# Minibinder mutations against the aprataxin-like HIT domain

The target was the HIT domain of the aprataxin-like protein from Schizosaccharomyces pombe.

Target sequence: LKVYIESPESYKNVIYYDDDVVLVRDMFPKSKMHLLLMTRDPHLTHVHPLEIMMKHRSLVEKLVSYVQGDLSGLIFDEARNCLSQQLTNEALCNYIKVGFHAGPSMNNLHLHIMTLDHVSPSL

Starting minibinder: QRKPSVIRDENGKYRILEPGRYKYIYINIFKSEIVVEVEEDEEGNGFSREEAELMINAFVEIVEELKARQ

All structures and binding effects here were computed, and none were measured.

## The edge strand and its neighbours

The first mutant combined Asn28Leu, Phe30Leu and Leu54Gly. In the binder's loop, Asn28 had hydrogen-bonded to the backbone of target Cys93, and Phe30 had sat against a patch including target Val67, Phe76 and Ile96. Helix residue Leu54 had only grazed the target.

The predicted consequence was weakened binding, so the starting design remained the template. Leu28 reached target Lys97 and Leu116 but lost the hydrogen bond, while Leu30 kept most of the patch. The missing bond or a helix destabilized by glycine may have been responsible.

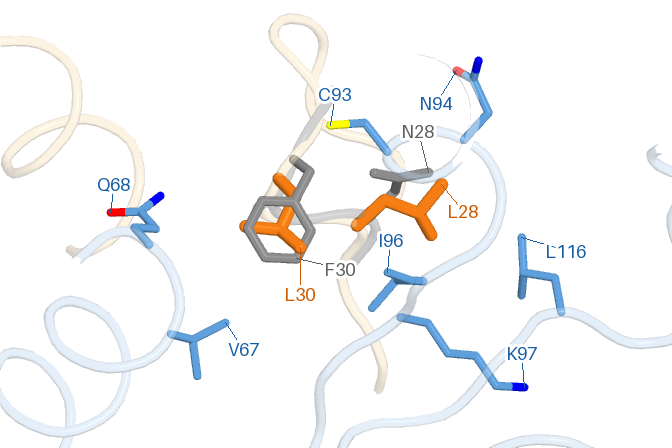
Phe30Leu and Asn28Leu, with old side chains gray, new ones orange and target residues, including Val67, Cys93 and Lys97, blue. The close-ups each come from a single predicted structure, whose polar contacts are dashed; the text counts only contacts that most of the models share.

Next came Tyr26Asp, Met55Ile and Gln70Leu. The binder's Tyr26 had lain across target Lys97 to Gly99, His101 and Met114, Met55 had touched target Pro49, Leu50, Met53 and Phe100, and Gln70 had been peripheral.

These mutations left predicted affinity about as it was and were dropped. Asp26 formed a salt bridge with target Lys97 and hydrogen bonds with Gly99 and His101, perhaps offsetting reduced packing at binder positions 26 and 55.

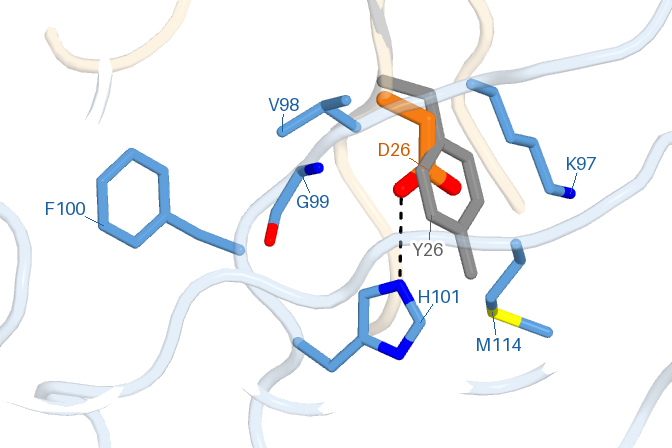
Tyr26Asp beside target Lys97, Gly99 and His101.

Tyr24Ser and Ile27Leu in the strand were combined with Leu66Val in the helix. Tyr24 had touched target Lys30 and His101, Ile27 had paired backbones with target Val98, and Leu66 had met target Glu61 and Val64.

For this variant, modelled binding improved, and it became the template. Ser24 retained target His101, Leu27 kept the pairing, and Val66 touched target Val64 and Ser65. The binder's Val63 also reached target Val64, and its Arg69 formed a salt bridge with target Glu61. A better-seated helix was plausible, although no mutation was isolated.

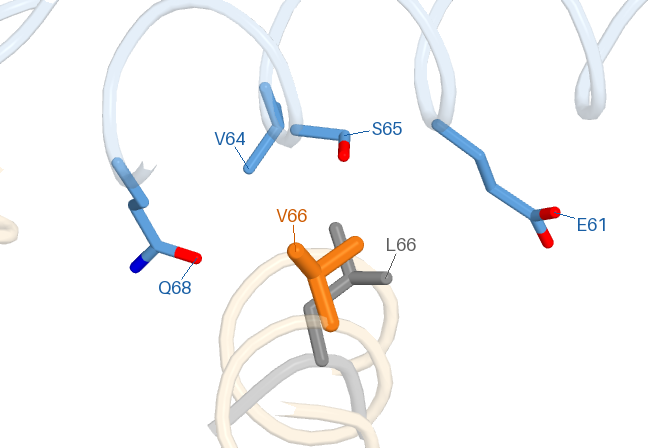
Leu66Val beside target Glu61, Val64 and Ser65.

## Around target Phe100 and Ala102

Ile25Asp, Met55Leu and Gln70Thr followed. The binder's Ile25 had paired backbones with target Phe100, which Met55 also touched, while Gln70 made little contact.

Predicted binding after these mutations was sharply reduced, and the template stayed. The pairing survived and Leu55 kept the methionine's partners, so suspicion fell on Asp25: a charge beside hydrophobic target Phe100 would probably be costly to strip of water.

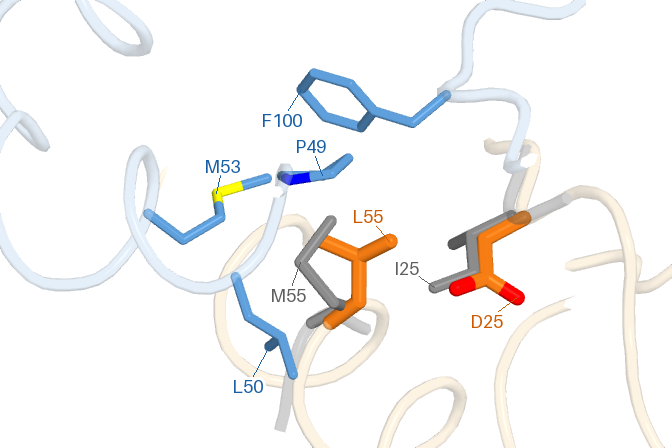
Met55Leu and Ile25Asp near target Leu50, Met53 and Phe100.

Phe47Val was paired with Ala58Leu. The binder's loop residue Phe47 had covered target His48, Pro49 and Ala102, and helix residue Ala58 had touched target Met53.

The pair yielded a binder expected to grip about as firmly as the template, and was not kept. Val47 retained only target Ala102, and Leu58 still met target Met53. The aromatic ring seemed dispensable here.

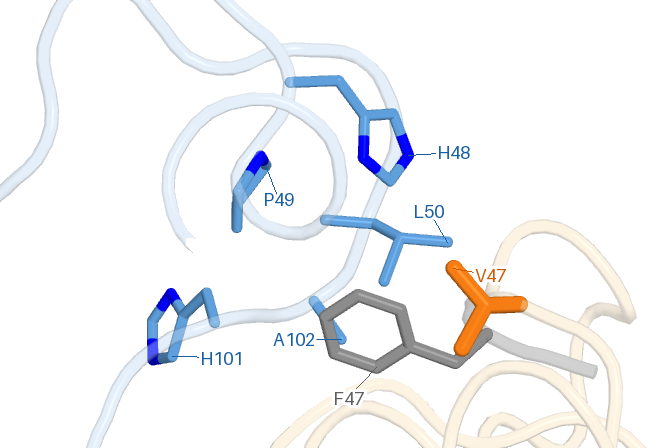
Phe47Val beside target His48, Pro49 and Ala102.

Phe47Val returned with Lys3Tyr and Glu37Tyr. The binder's Lys3 had lacked a stable contact, and Glu37, on another strand, had only brushed target Lys97 and Leu116.

The computed consequence was slightly strengthened binding, making this the template. Both tyrosines leaned on target Leu116, and Tyr3 also touched target His118 and hydrogen-bonded to Lys97. That lysine gained a salt bridge with binder Glu39, while Val47 again held only target Ala102. The wider footprint may have supplied the gain.

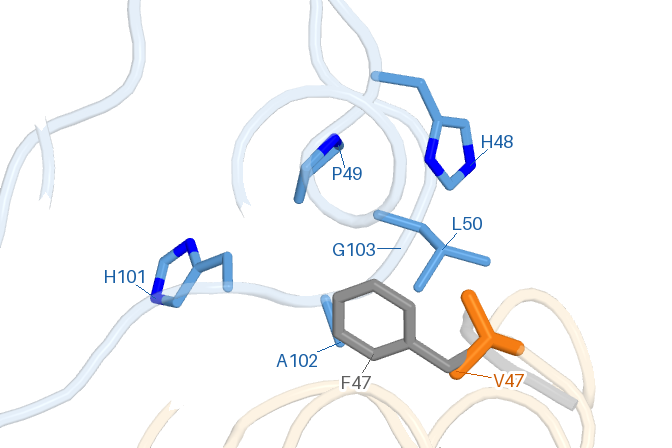
Phe47Val with target His48, Pro49, Ala102 and Gly103.

## The loops and the helix flank

Tyr3Asp, Ile29Ser and Tyr37Phe replaced both tyrosines at target Leu116, along with a loop isoleucine that had touched target Val67, Gln68 and Val98.

Predicted affinity was left essentially as it was, and so was the template. Asp3 disengaged, Phe37 stayed on target Leu116, and Ser29 hydrogen-bonded to target Gln68. That bond and extra packing by binder Phe30 may have compensated for the losses.

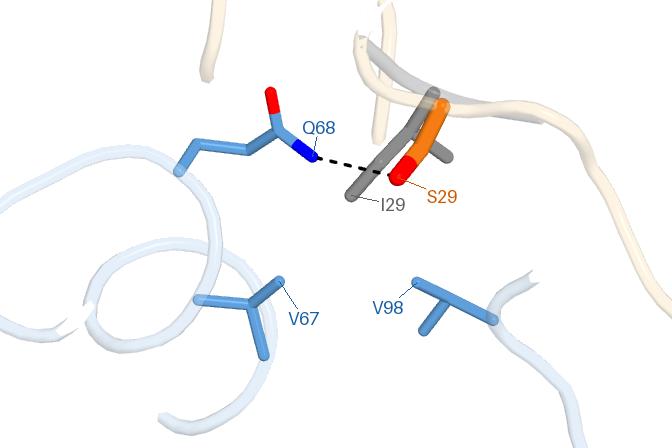
Ile29Ser beside target Val67, Gln68 and Val98.

Pro4Ala was then tried with Ala58Leu. The binder's Pro4 had made no lasting contact, and Ala58 had rested on target Met53.

For this variant, predicted binding improved slightly, and both mutations were carried forward. Ala4 stayed out of contact and Leu58 kept the same partner, so the contacts did not explain the gain. Ala58Leu had brought no clear benefit in its earlier pairing, leaving the credit uncertain.

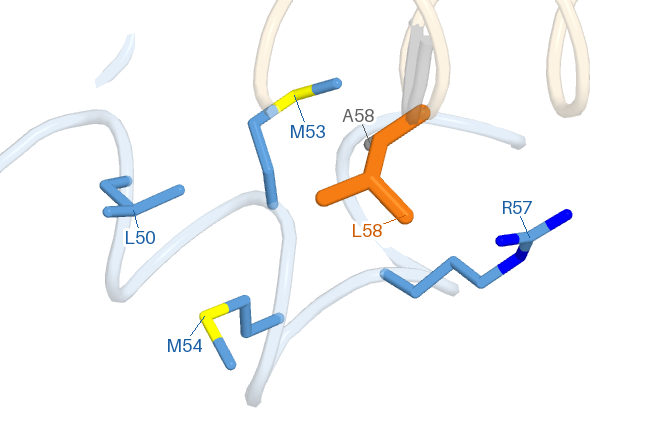
Ala58Leu near target Leu50, Met53 and Arg57.

Another mutant carried Ser24Ala, Ile29Pro and Leu54Ile. Ser24 had skimmed the target around His101, Ile29 had touched target Val67, Gln68 and Val98, and Leu54 had met target Leu50.

Modelled binding afterwards was about unchanged, and the template stood. Ala24 and Ile54 behaved like their predecessors. Pro29 added target Ile96 and Lys97 and a backbone hydrogen bond to Gln68, but binder Asn28 lost its bond to target Cys93, possibly an even trade.

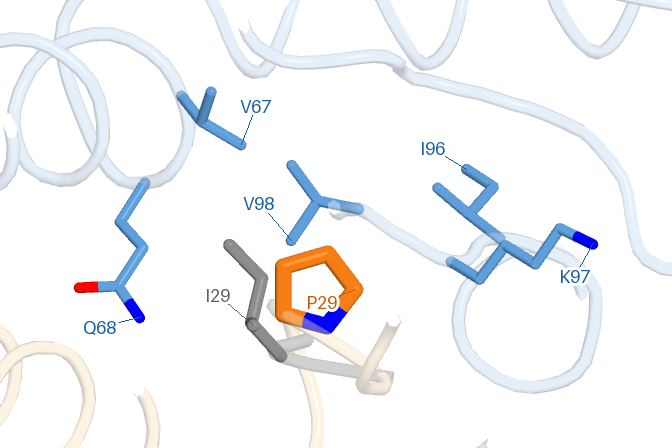
Ile29Pro among target Val67, Gln68, Ile96 and Val98.

## Along the target's strand

Tyr26Asp reappeared with Phe30Leu and Met55Val. Tyr26 had covered target Lys97 to Gly99 and Met114, Phe30 the patch around target Phe76, and Met55 target Leu50, Phe100 and Ala102.

This yielded a binder predicted to hold about as firmly as the template, which was retained. Asp26 again formed its salt bridge with target Lys97, Leu30 lost target Cys93, and Val55 touched target Pro49, Leu50 and Met53. Polar bonds may again have balanced the smaller side chains.

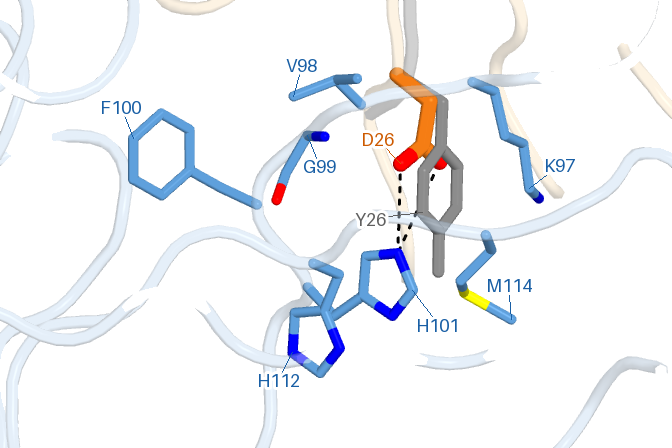
Tyr26Asp with target Lys97, Gly99, His101 and Met114.

Lys23Arg, Ile29Val and Val47Leu came next. The binder's Lys23 had paired backbones with target Ala102, which Val47 also touched, and Ile29 had lain against target Val67, Gln68 and Val98.

The expected consequence was preserved binding, and none was adopted. Arg23 added target His101, Leu47 stayed on target Ala102, and Val29 lost target Val67 but bonded to Gln68 through its backbone. These conservative swaps probably left the essential chemistry intact.

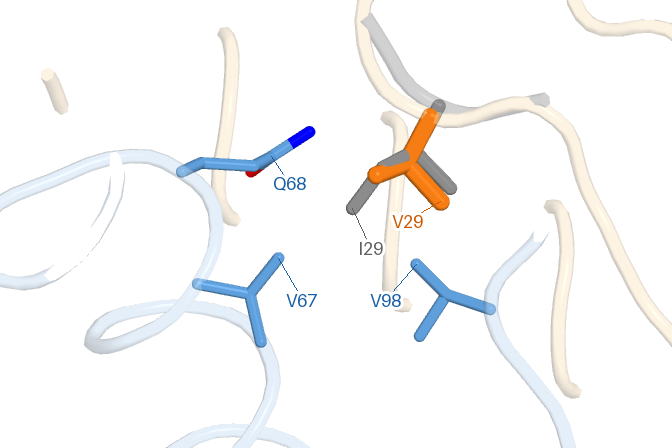
Ile29Val beside target Val67, Gln68 and Val98.

Lys23Arg was also combined with Tyr26Phe and Ile29Met, replacing binder residues that had lined the target's strand from Ala102 back to Lys97.

Computed affinity stayed about level, so the template did too. Arg23 kept the backbone pairing, Phe26 added target His101 and His112, and Met29 retained target Gln68 and Val98. The tyrosine's hydroxyl appeared unnecessary.

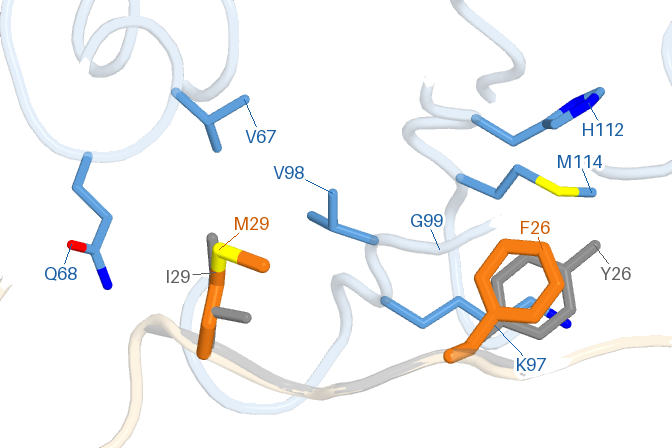
Tyr26Phe and Ile29Met near target Gln68, Val98, His112 and Met114.

## The helix face

Gln1His was paired with Phe59Ser. The binder's Gln1 had hardly reached target His118, while Phe59 had nestled against target Met53, Val98, Gly99 and Phe100.

For this variant, predicted binding deteriorated, and it was set aside. Ser59 only grazed target Met53 and Phe100, whereas His1 gained hydrogen bonds to target Ser122 and Leu123. Bonds between chain ends probably could not repay the loss of a large hydrophobic ring within the interface.

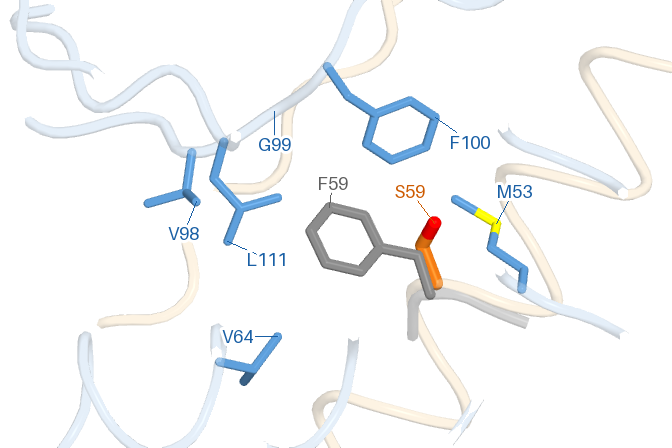
Phe59Ser facing target Met53, Val98 and Phe100.

Leu27Ile and Val66Leu, both reversions, were tried with Lys31Gly. Leu27 had paired with target Val98, Lys31 had touched target Cys93, and Val66 had met target Glu61, Val64 and Ser65.

Predicted binding afterwards was roughly unchanged, and the template was kept. Ile27 and Leu66 held the same partners. Gly31 gained a backbone bond to target Cys93 as binder Asn28 lost its own, perhaps cancelling out. Neither Leu27 nor Val66 therefore seemed essential.

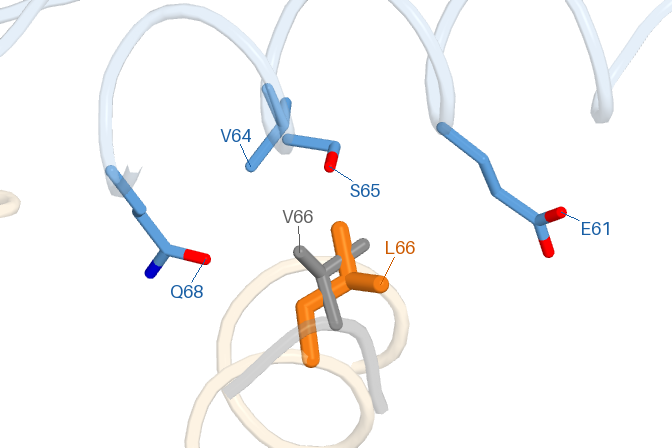
Val66Leu beside target Glu61, Val64 and Ser65.

## The whole interface

The best design carried Lys3Tyr, Pro4Ala, Tyr24Ser, Ile27Leu, Glu37Tyr, Phe47Val, Ala58Leu and Leu66Val. It ranked far above the start in predicted binding, with a confidently modelled interface.

Final sequence: QRYASVIRDENGKYRILEPGRYKSIYLNIFKSEIVVYVEEDEEGNGVSREEAELMINLFVEIVEEVKARQ

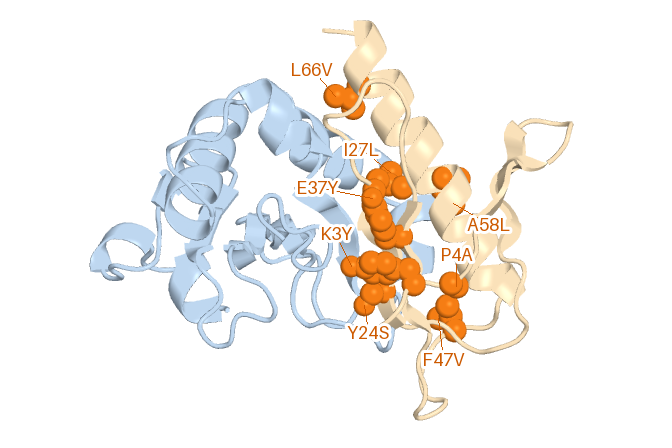
The final complex, with the target pale blue, the binder pale orange and side chains that differ from the start as orange spheres.

The predictions favored a binder strand whose positions 23, 25 and 27 paired backbones with target Ala102, Phe100 and Val98, supported by a hydrophobic residue at 25 and a large nonpolar ring at 59. The best design also placed tyrosines 3 and 37 on target Leu116, and charged helix residues opposite target Arg57 and Glu61.

Binder positions 30, 47 and 55 accepted more than one hydrophobic side chain, 26 took an aromatic or an aspartate, and 29 was permissive. The predictions argued against a charge at 25, a small polar residue at 59 and, less clearly, leucine at 28 or glycine at 54, although each was tested only alongside other mutations.